Student: Which surface of the target does this minibinder cover? The target is a MerR-family DNA-binding transcriptional regulator from Actinomycetes, possibly a single domain of it.

Target sequence: MTDRHERTITIGELAARTGLSVRAVRYYEQHGLLPAVRTSAGHRRFDPEAAETVRRIRLFLDAGLPLAIVARVLPCFEGGDRLASCVADYLDEHMDSLARRMEELDEQRGTLQRLQELVVA

Starting binder sequence: PSEALAAVEAAVEARDGDEDDEDEDPADRAMFLRNVTNNSRYFSEHGDSEENIRSFFRGEPAVPSKETLRLAGEILARDFPGLLPIFAEVLAE

Tutor: It covers a mostly helical surface running from the target's Ser21, Arg23 and Tyr27, across a nonpolar patch from Pro66 to Ile69, to Arg72, Arg100 and Arg101. The binder's third helix lies along it, helped by the second and fourth. All structures and effects on binding here are computed by a prediction model that scores the interface, not measured. Each mutant is compared with the template, the best design so far.

Student: What happens with aspartate in place of the binder's Glu19 and methionine in place of His46?

Tutor: The mutant is level with the template by the score. The shorter Asp19 loses a salt bridge to the target's Arg23, as binder Val63 loses its backbone hydrogen bond there. Met46 packs against target Glu93, which histidine only grazed. Gain and loss may cancel, and neither mutation is kept.

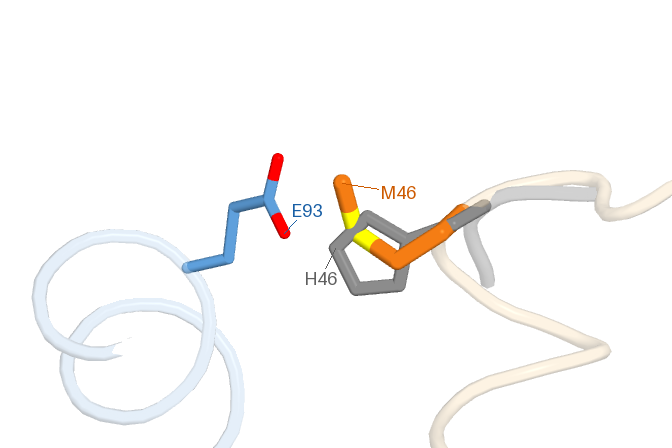
Methionine in place of His46 beside target Glu93, with the old side chain gray, the new one orange and target residues blue. In every panel, a dashed line is a polar contact in that particular model; the text goes by what most predictions agree on, which may be fewer bonds.

Student: And glutamine in place of Glu19, proline in place of Asp48 and leucine in place of Phe56?

Tutor: That combination is inferior, with no reliable placement on the target. In the template, the two acids pair with target Arg23 and Arg72, and Phe56 rests on target His31 and Leu67. Removing two charges and a ring together may cost too much.

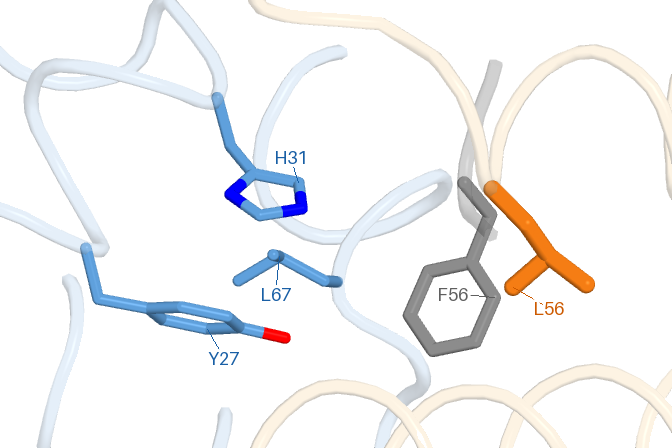
Leucine in place of Phe56, with target Tyr27, His31 and Leu67.

Student: What about tyrosine in place of Glu45 and tryptophan in place of Asn52?

Tutor: Inferior by the score, and the docking is uncertain. Glu45 hydrogen-bonds to target Ser97 and forms a salt bridge with Arg100, which a neutral tyrosine cannot replace. Asn52 only brushes target Arg72, but tryptophan's bulk could also contribute.

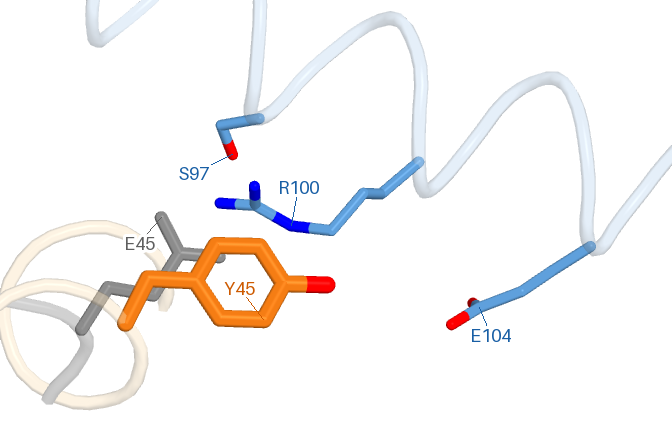
Tyrosine in place of Glu45, with target Ser97, Arg100 and Glu104.

Student: How does asparagine in place of Asp23 fare, with leucine in place of Ala62?

Tutor: The score is about unchanged, so the template stays. Binder position 23 makes no lasting contact either way. Leu62 packs on target Arg23, Ala24 and Tyr27, where alanine only skimmed Arg23 and Arg26. Binder Pro61 and Arg34 also gain contacts, while Val63 loses its backbone hydrogen bond. More contact need not mean better predicted binding.

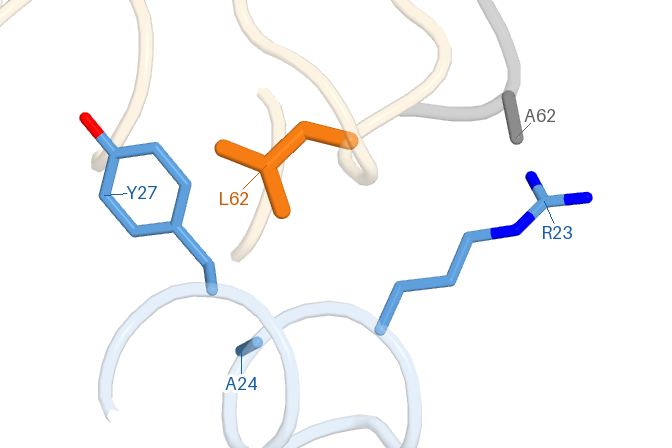
Leucine in place of Ala62 near target Arg23, Ala24 and Tyr27, with the old binder laid onto the new pose.

Student: Take aspartate in place of Glu60, with leucine in place of both Val63 and Pro64.

Tutor: This mutant is superior by the score and becomes the template. Leu63 keeps the backbone hydrogen bond to target Arg23 and adds packing on Arg26. Asp60 now lightly touches target Arg26 and Gln30, and Leu64 grazes Arg23; neither position had a steady contact before. Leu63's longer reach may help, but the three share the credit.

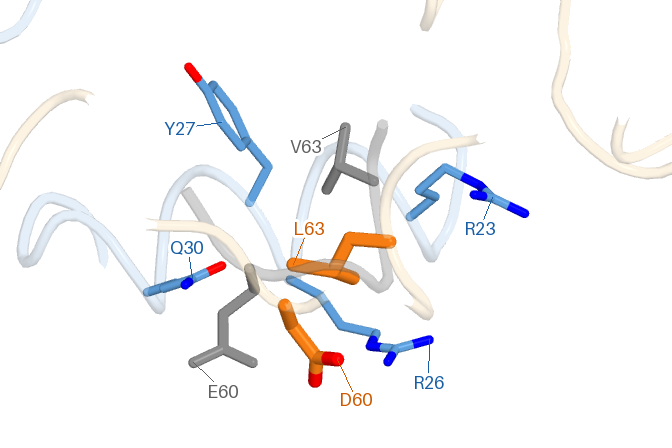
Leucine in place of Val63 and aspartate in place of Glu60, with target Arg23, Arg26, Tyr27 and Gln30.

Student: What of tryptophan in place of Asp23 and phenylalanine in place of Met31?

Tutor: They prove far inferior, leaving no trustworthy pose. Asp23 only grazes target Arg23, whereas Met31 nestles against target Ala24, Tyr27 and Tyr28. A rigid ring may not fit where flexible methionine does, though the tryptophan could share the blame.

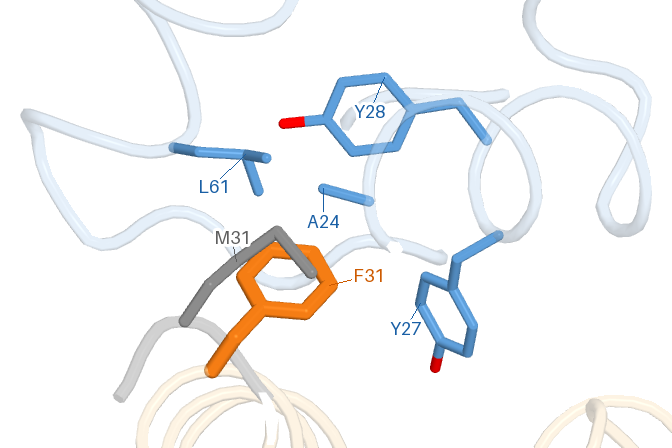
Phenylalanine in place of Met31, with target Ala24, Tyr27, Tyr28 and Leu61.

Student: And glutamate in place of Ala72 alone?

Tutor: By the score it is superior, and it is carried forward. Neither residue, on the binder's fifth helix, steadily touches the target. Elsewhere, binder Phe32 gains packing on target Arg23 and Leu64 on Tyr27, while binder Asp28 stops packing on Arg23. The effect seems indirect, and the contacts do not show its cause.

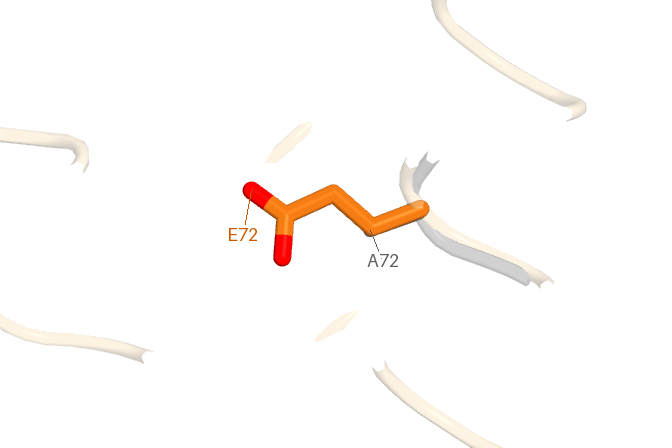
Glutamate in place of Ala72, with no target residue close enough to draw.

Student: What does leucine in place of Asp28 do?

Tutor: It makes the design inferior. Aspartate hydrogen-bonds to target Ser21; leucine cannot, and packs on target Arg23, Ala24 and Tyr27 instead. The pose shifts. Binder Asp25 takes over the serine, but Phe32, Asn35 and Phe56 each lose a packing contact. The small polar side chain probably helps keep the helix in register.

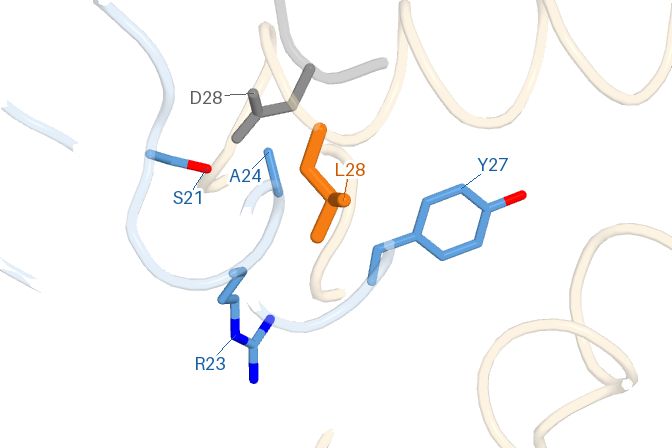
Leucine in place of Asp28, with target Ser21, Arg23, Ala24 and Tyr27.

Student: How about lysine in place of Asn35?

Tutor: That single mutation is inferior by a wide margin, and the model cannot settle on a pose. Asn35 sits mid-interface against target Tyr27 and Leu67. A long, positively charged side chain is probably hard to bury there.

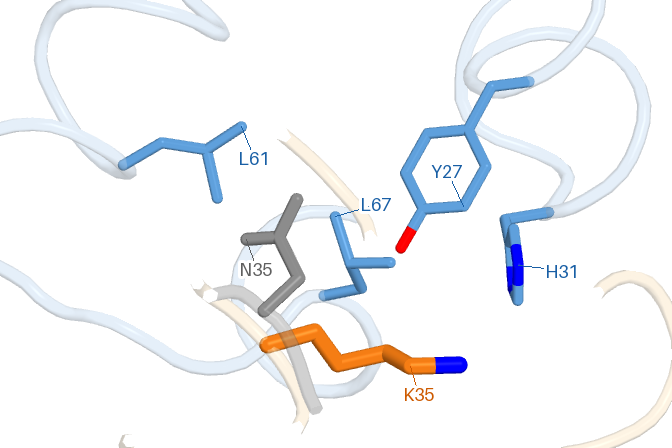
Lysine in place of Asn35, laid onto the earlier design's pose, with target Tyr27, His31, Leu61 and Leu67.

Student: Consider histidine in place of Phe32, tyrosine in place of Asp60 and valine in place of Leu64.

Tutor: The result is far inferior by the score. His32 keeps phenylalanine's packing on target Tyr27 and adds a hydrogen bond, but loses Arg23. Tyr60 trades a hydrogen bond to target His31 for one to Tyr27, and packs on both. Val64 leaves Tyr27 and only brushes Arg23. The new bonds apparently do not repay what is lost.

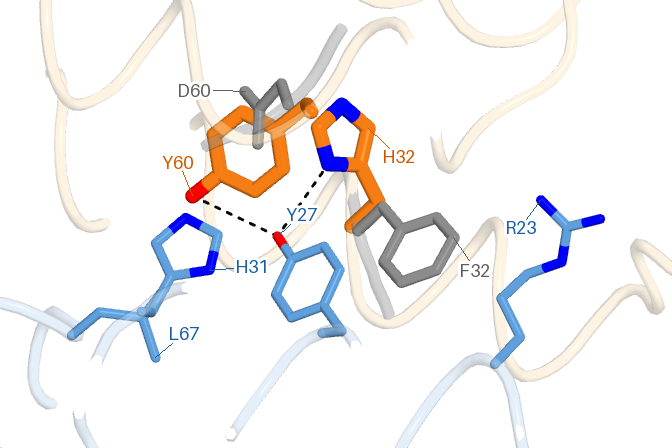
Tyrosine in place of Asp60 and histidine in place of Phe32, with target Arg23, Tyr27, His31 and Leu67.

Student: What about isoleucine in place of Asn39 and serine in place of Arg41?

Tutor: Far inferior, with no dependable binding mode. Asn39 packs on target Pro66 and Leu67 and hydrogen-bonds to the Leu67 backbone, which isoleucine's side chain cannot do. Arg41 packs on target Arg101 despite their like charges, so serine may remove useful contact along with the repulsion.

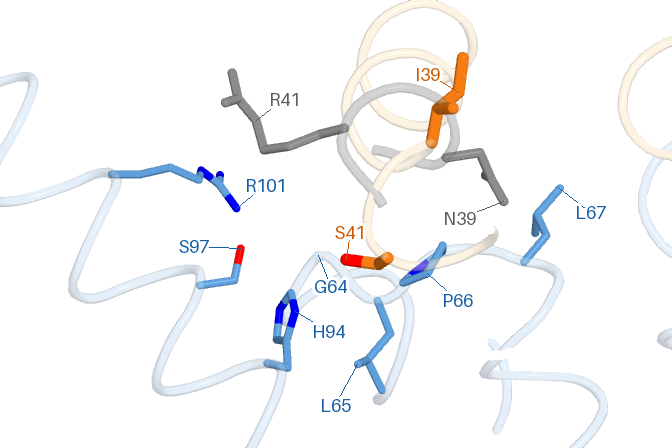
Isoleucine in place of Asn39 and serine in place of Arg41, laid onto the earlier design's pose, with target residues including Pro66, Leu67 and Arg101.

Student: And threonine in place of Asn39, with valine in place of Pro61?

Tutor: This pair is far superior by the score and gives the new template. Thr39 keeps the Pro66 packing and the bond to the Leu67 backbone, though it no longer packs on Leu67. Binder position 61 has no steady contact before or after. Relative to the previous template, binder Glu24 and Asp48 gain salt bridges to target Arg23 and Arg72, and Phe43 packs on target Ala68, while Leu63 leaves target Gln30. A compact hydroxyl side chain may seat the helix better, but valine could matter too.

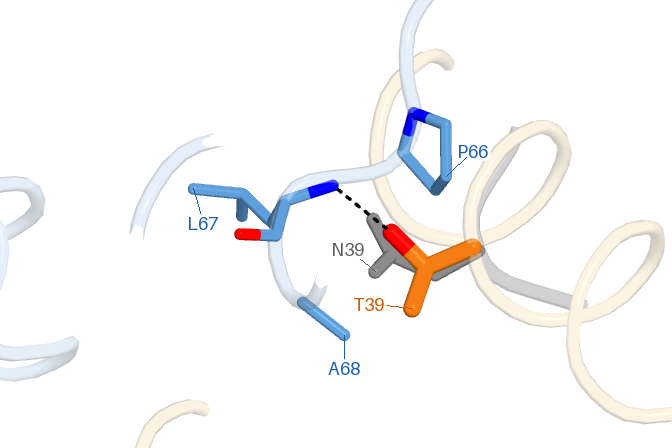
Threonine in place of Asn39, with target Pro66, Leu67 and Ala68.

Student: What happens with phenylalanine in place of Thr39 and isoleucine in place of Tyr42?

Tutor: The mutant is far inferior, and its position on the target is unresolved. Phenylalanine is bulky and has no hydroxyl to offer the target's Leu67 backbone. Isoleucine removes the ring that covers target Pro66 and Ile69. Either could be responsible.

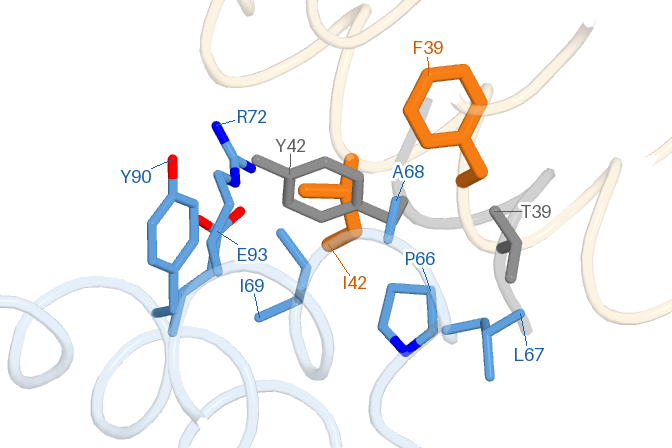
Isoleucine in place of Tyr42 and phenylalanine in place of Thr39, with target residues including Pro66, Leu67, Ala68 and Ile69.

Student: How do arginine in place of Asn38 and alanine in place of Gly59 compare?

Tutor: They roughly tie with the template and are not kept. Arg38 packs on target Gly64 and Pro66, and Ala59 on target Gln30 and His31, all only grazed before. Arg38 also hydrogen-bonds to the target's Leu61 backbone. Binder Thr39 loses its Pro66 packing, which may offset these gains.

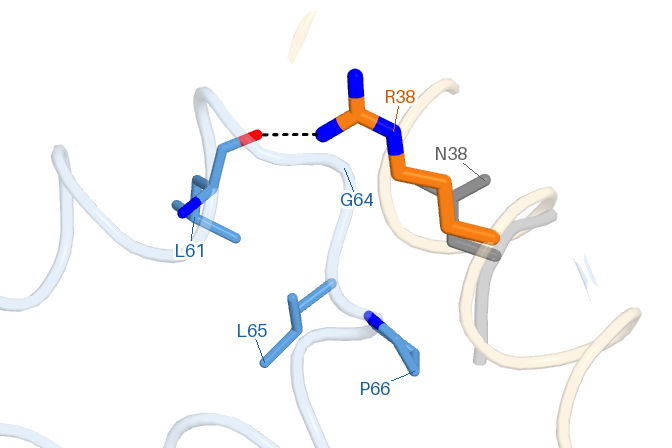
Arginine in place of Asn38, with target Leu61, Gly64, Leu65 and Pro66.

Student: And glutamine in place of Asp20?

Tutor: The score hardly moves, so aspartate stays. Both residues hydrogen-bond to target Arg23 through their backbone, and glutamine adds some packing on it. A main-chain bond would explain the tolerance.

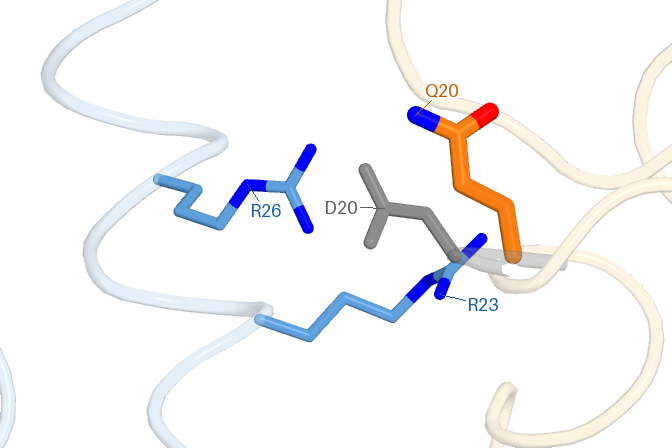
Glutamine in place of Asp20, with target Arg23 and Arg26.

Student: What about tryptophan in place of Asp28 and tyrosine in place of Ala62?

Tutor: Together they are far inferior by the score. Trp28 gives up target Ser21 to pack on Arg23 and Ala24 and bond to the Arg23 backbone. Tyr62 packs on target Gln30, as alanine did. Binder Glu22 and Asp60 gain contacts, but Glu24 and Phe32 lose Arg23. As with leucine, bulk at position 28 seems to disturb its neighbours, although the tyrosine may contribute.

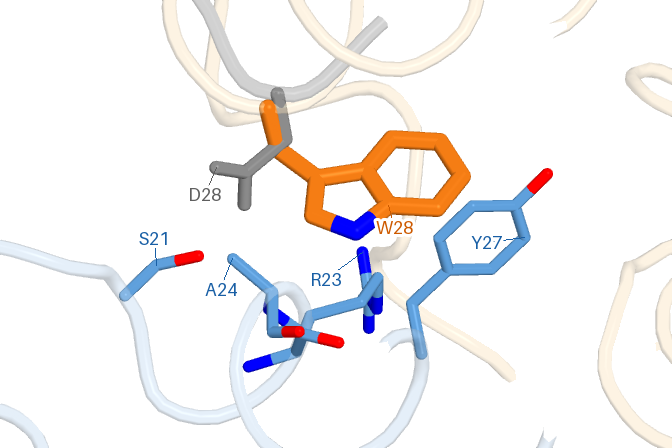
Tryptophan in place of Asp28, with target Ser21, Arg23, Ala24 and Tyr27.

Student: And asparagine in place of Glu24, glutamine in place of Tyr42 and glutamate in place of Asp48?

Tutor: That mutant is inferior. Asn24 loses the salt bridge and packing with target Arg23, though binder Glu22 takes both over. Gln42 still lies on target Pro66 and Ile69, and Glu48 still pairs with target Arg72, but binder Thr39 slips off Pro66. Glutamine may cover that nonpolar patch less well than tyrosine, though the contacts single out no cause.

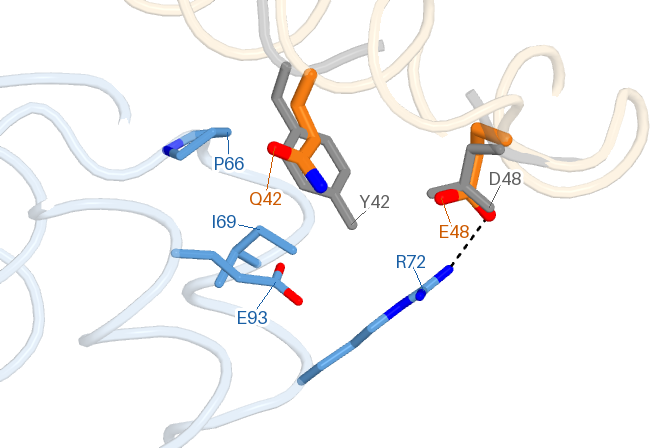
Glutamine in place of Tyr42 and glutamate in place of Asp48, with target Pro66, Ile69, Arg72 and Glu93.

Student: Which design is best overall?

Tutor: The one carrying Thr39, Asp60, Val61, Leu63, Leu64 and Glu72. It is far superior to the start by the score, and its interface is predicted with confidence.

Its sequence: PSEALAAVEAAVEARDGDEDDEDEDPADRAMFLRNVTNTSRYFSEHGDSEENIRSFFRGDVALLSKETLRLEGEILARDFPGLLPIFAEVLAE

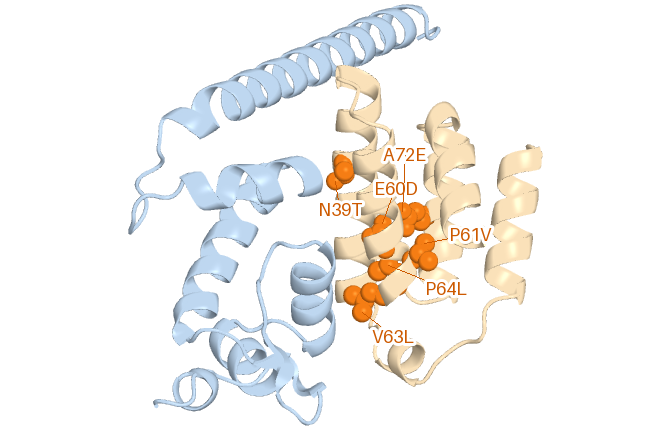
The whole final complex, with the target pale blue, the binder pale orange and the side chains that differ from the start as orange spheres.

Student: So what does this target want from a binder?

Tutor: The predictions favor a helix with nonpolar side chains flanking small polar ones. Binder Met31, Phe32, Leu63 and Leu64 gather around target Tyr27, while Tyr42, Phe43 and Phe56 cover the target's Pro66 to Ile69 patch. Binder Asp28, Asn35 and Thr39 hydrogen-bond to target Ser21, Tyr27 and the Leu67 backbone, and Asp60 to His31. At the edges, binder acids at 24, 45 and 48 meet target Arg23, Arg100 and Arg72.

The clearest things to avoid are leucine at binder position 28 and lysine at 35, each inferior on its own. Combined mutations suggest, less firmly, avoiding larger nonpolar residues at 39, aromatic rings at 28 and 31, and loss of the rings at 42 and 56. Extra contact at the rim does little by itself; the predictions favor keeping the central packing and hydrogen bonds in place.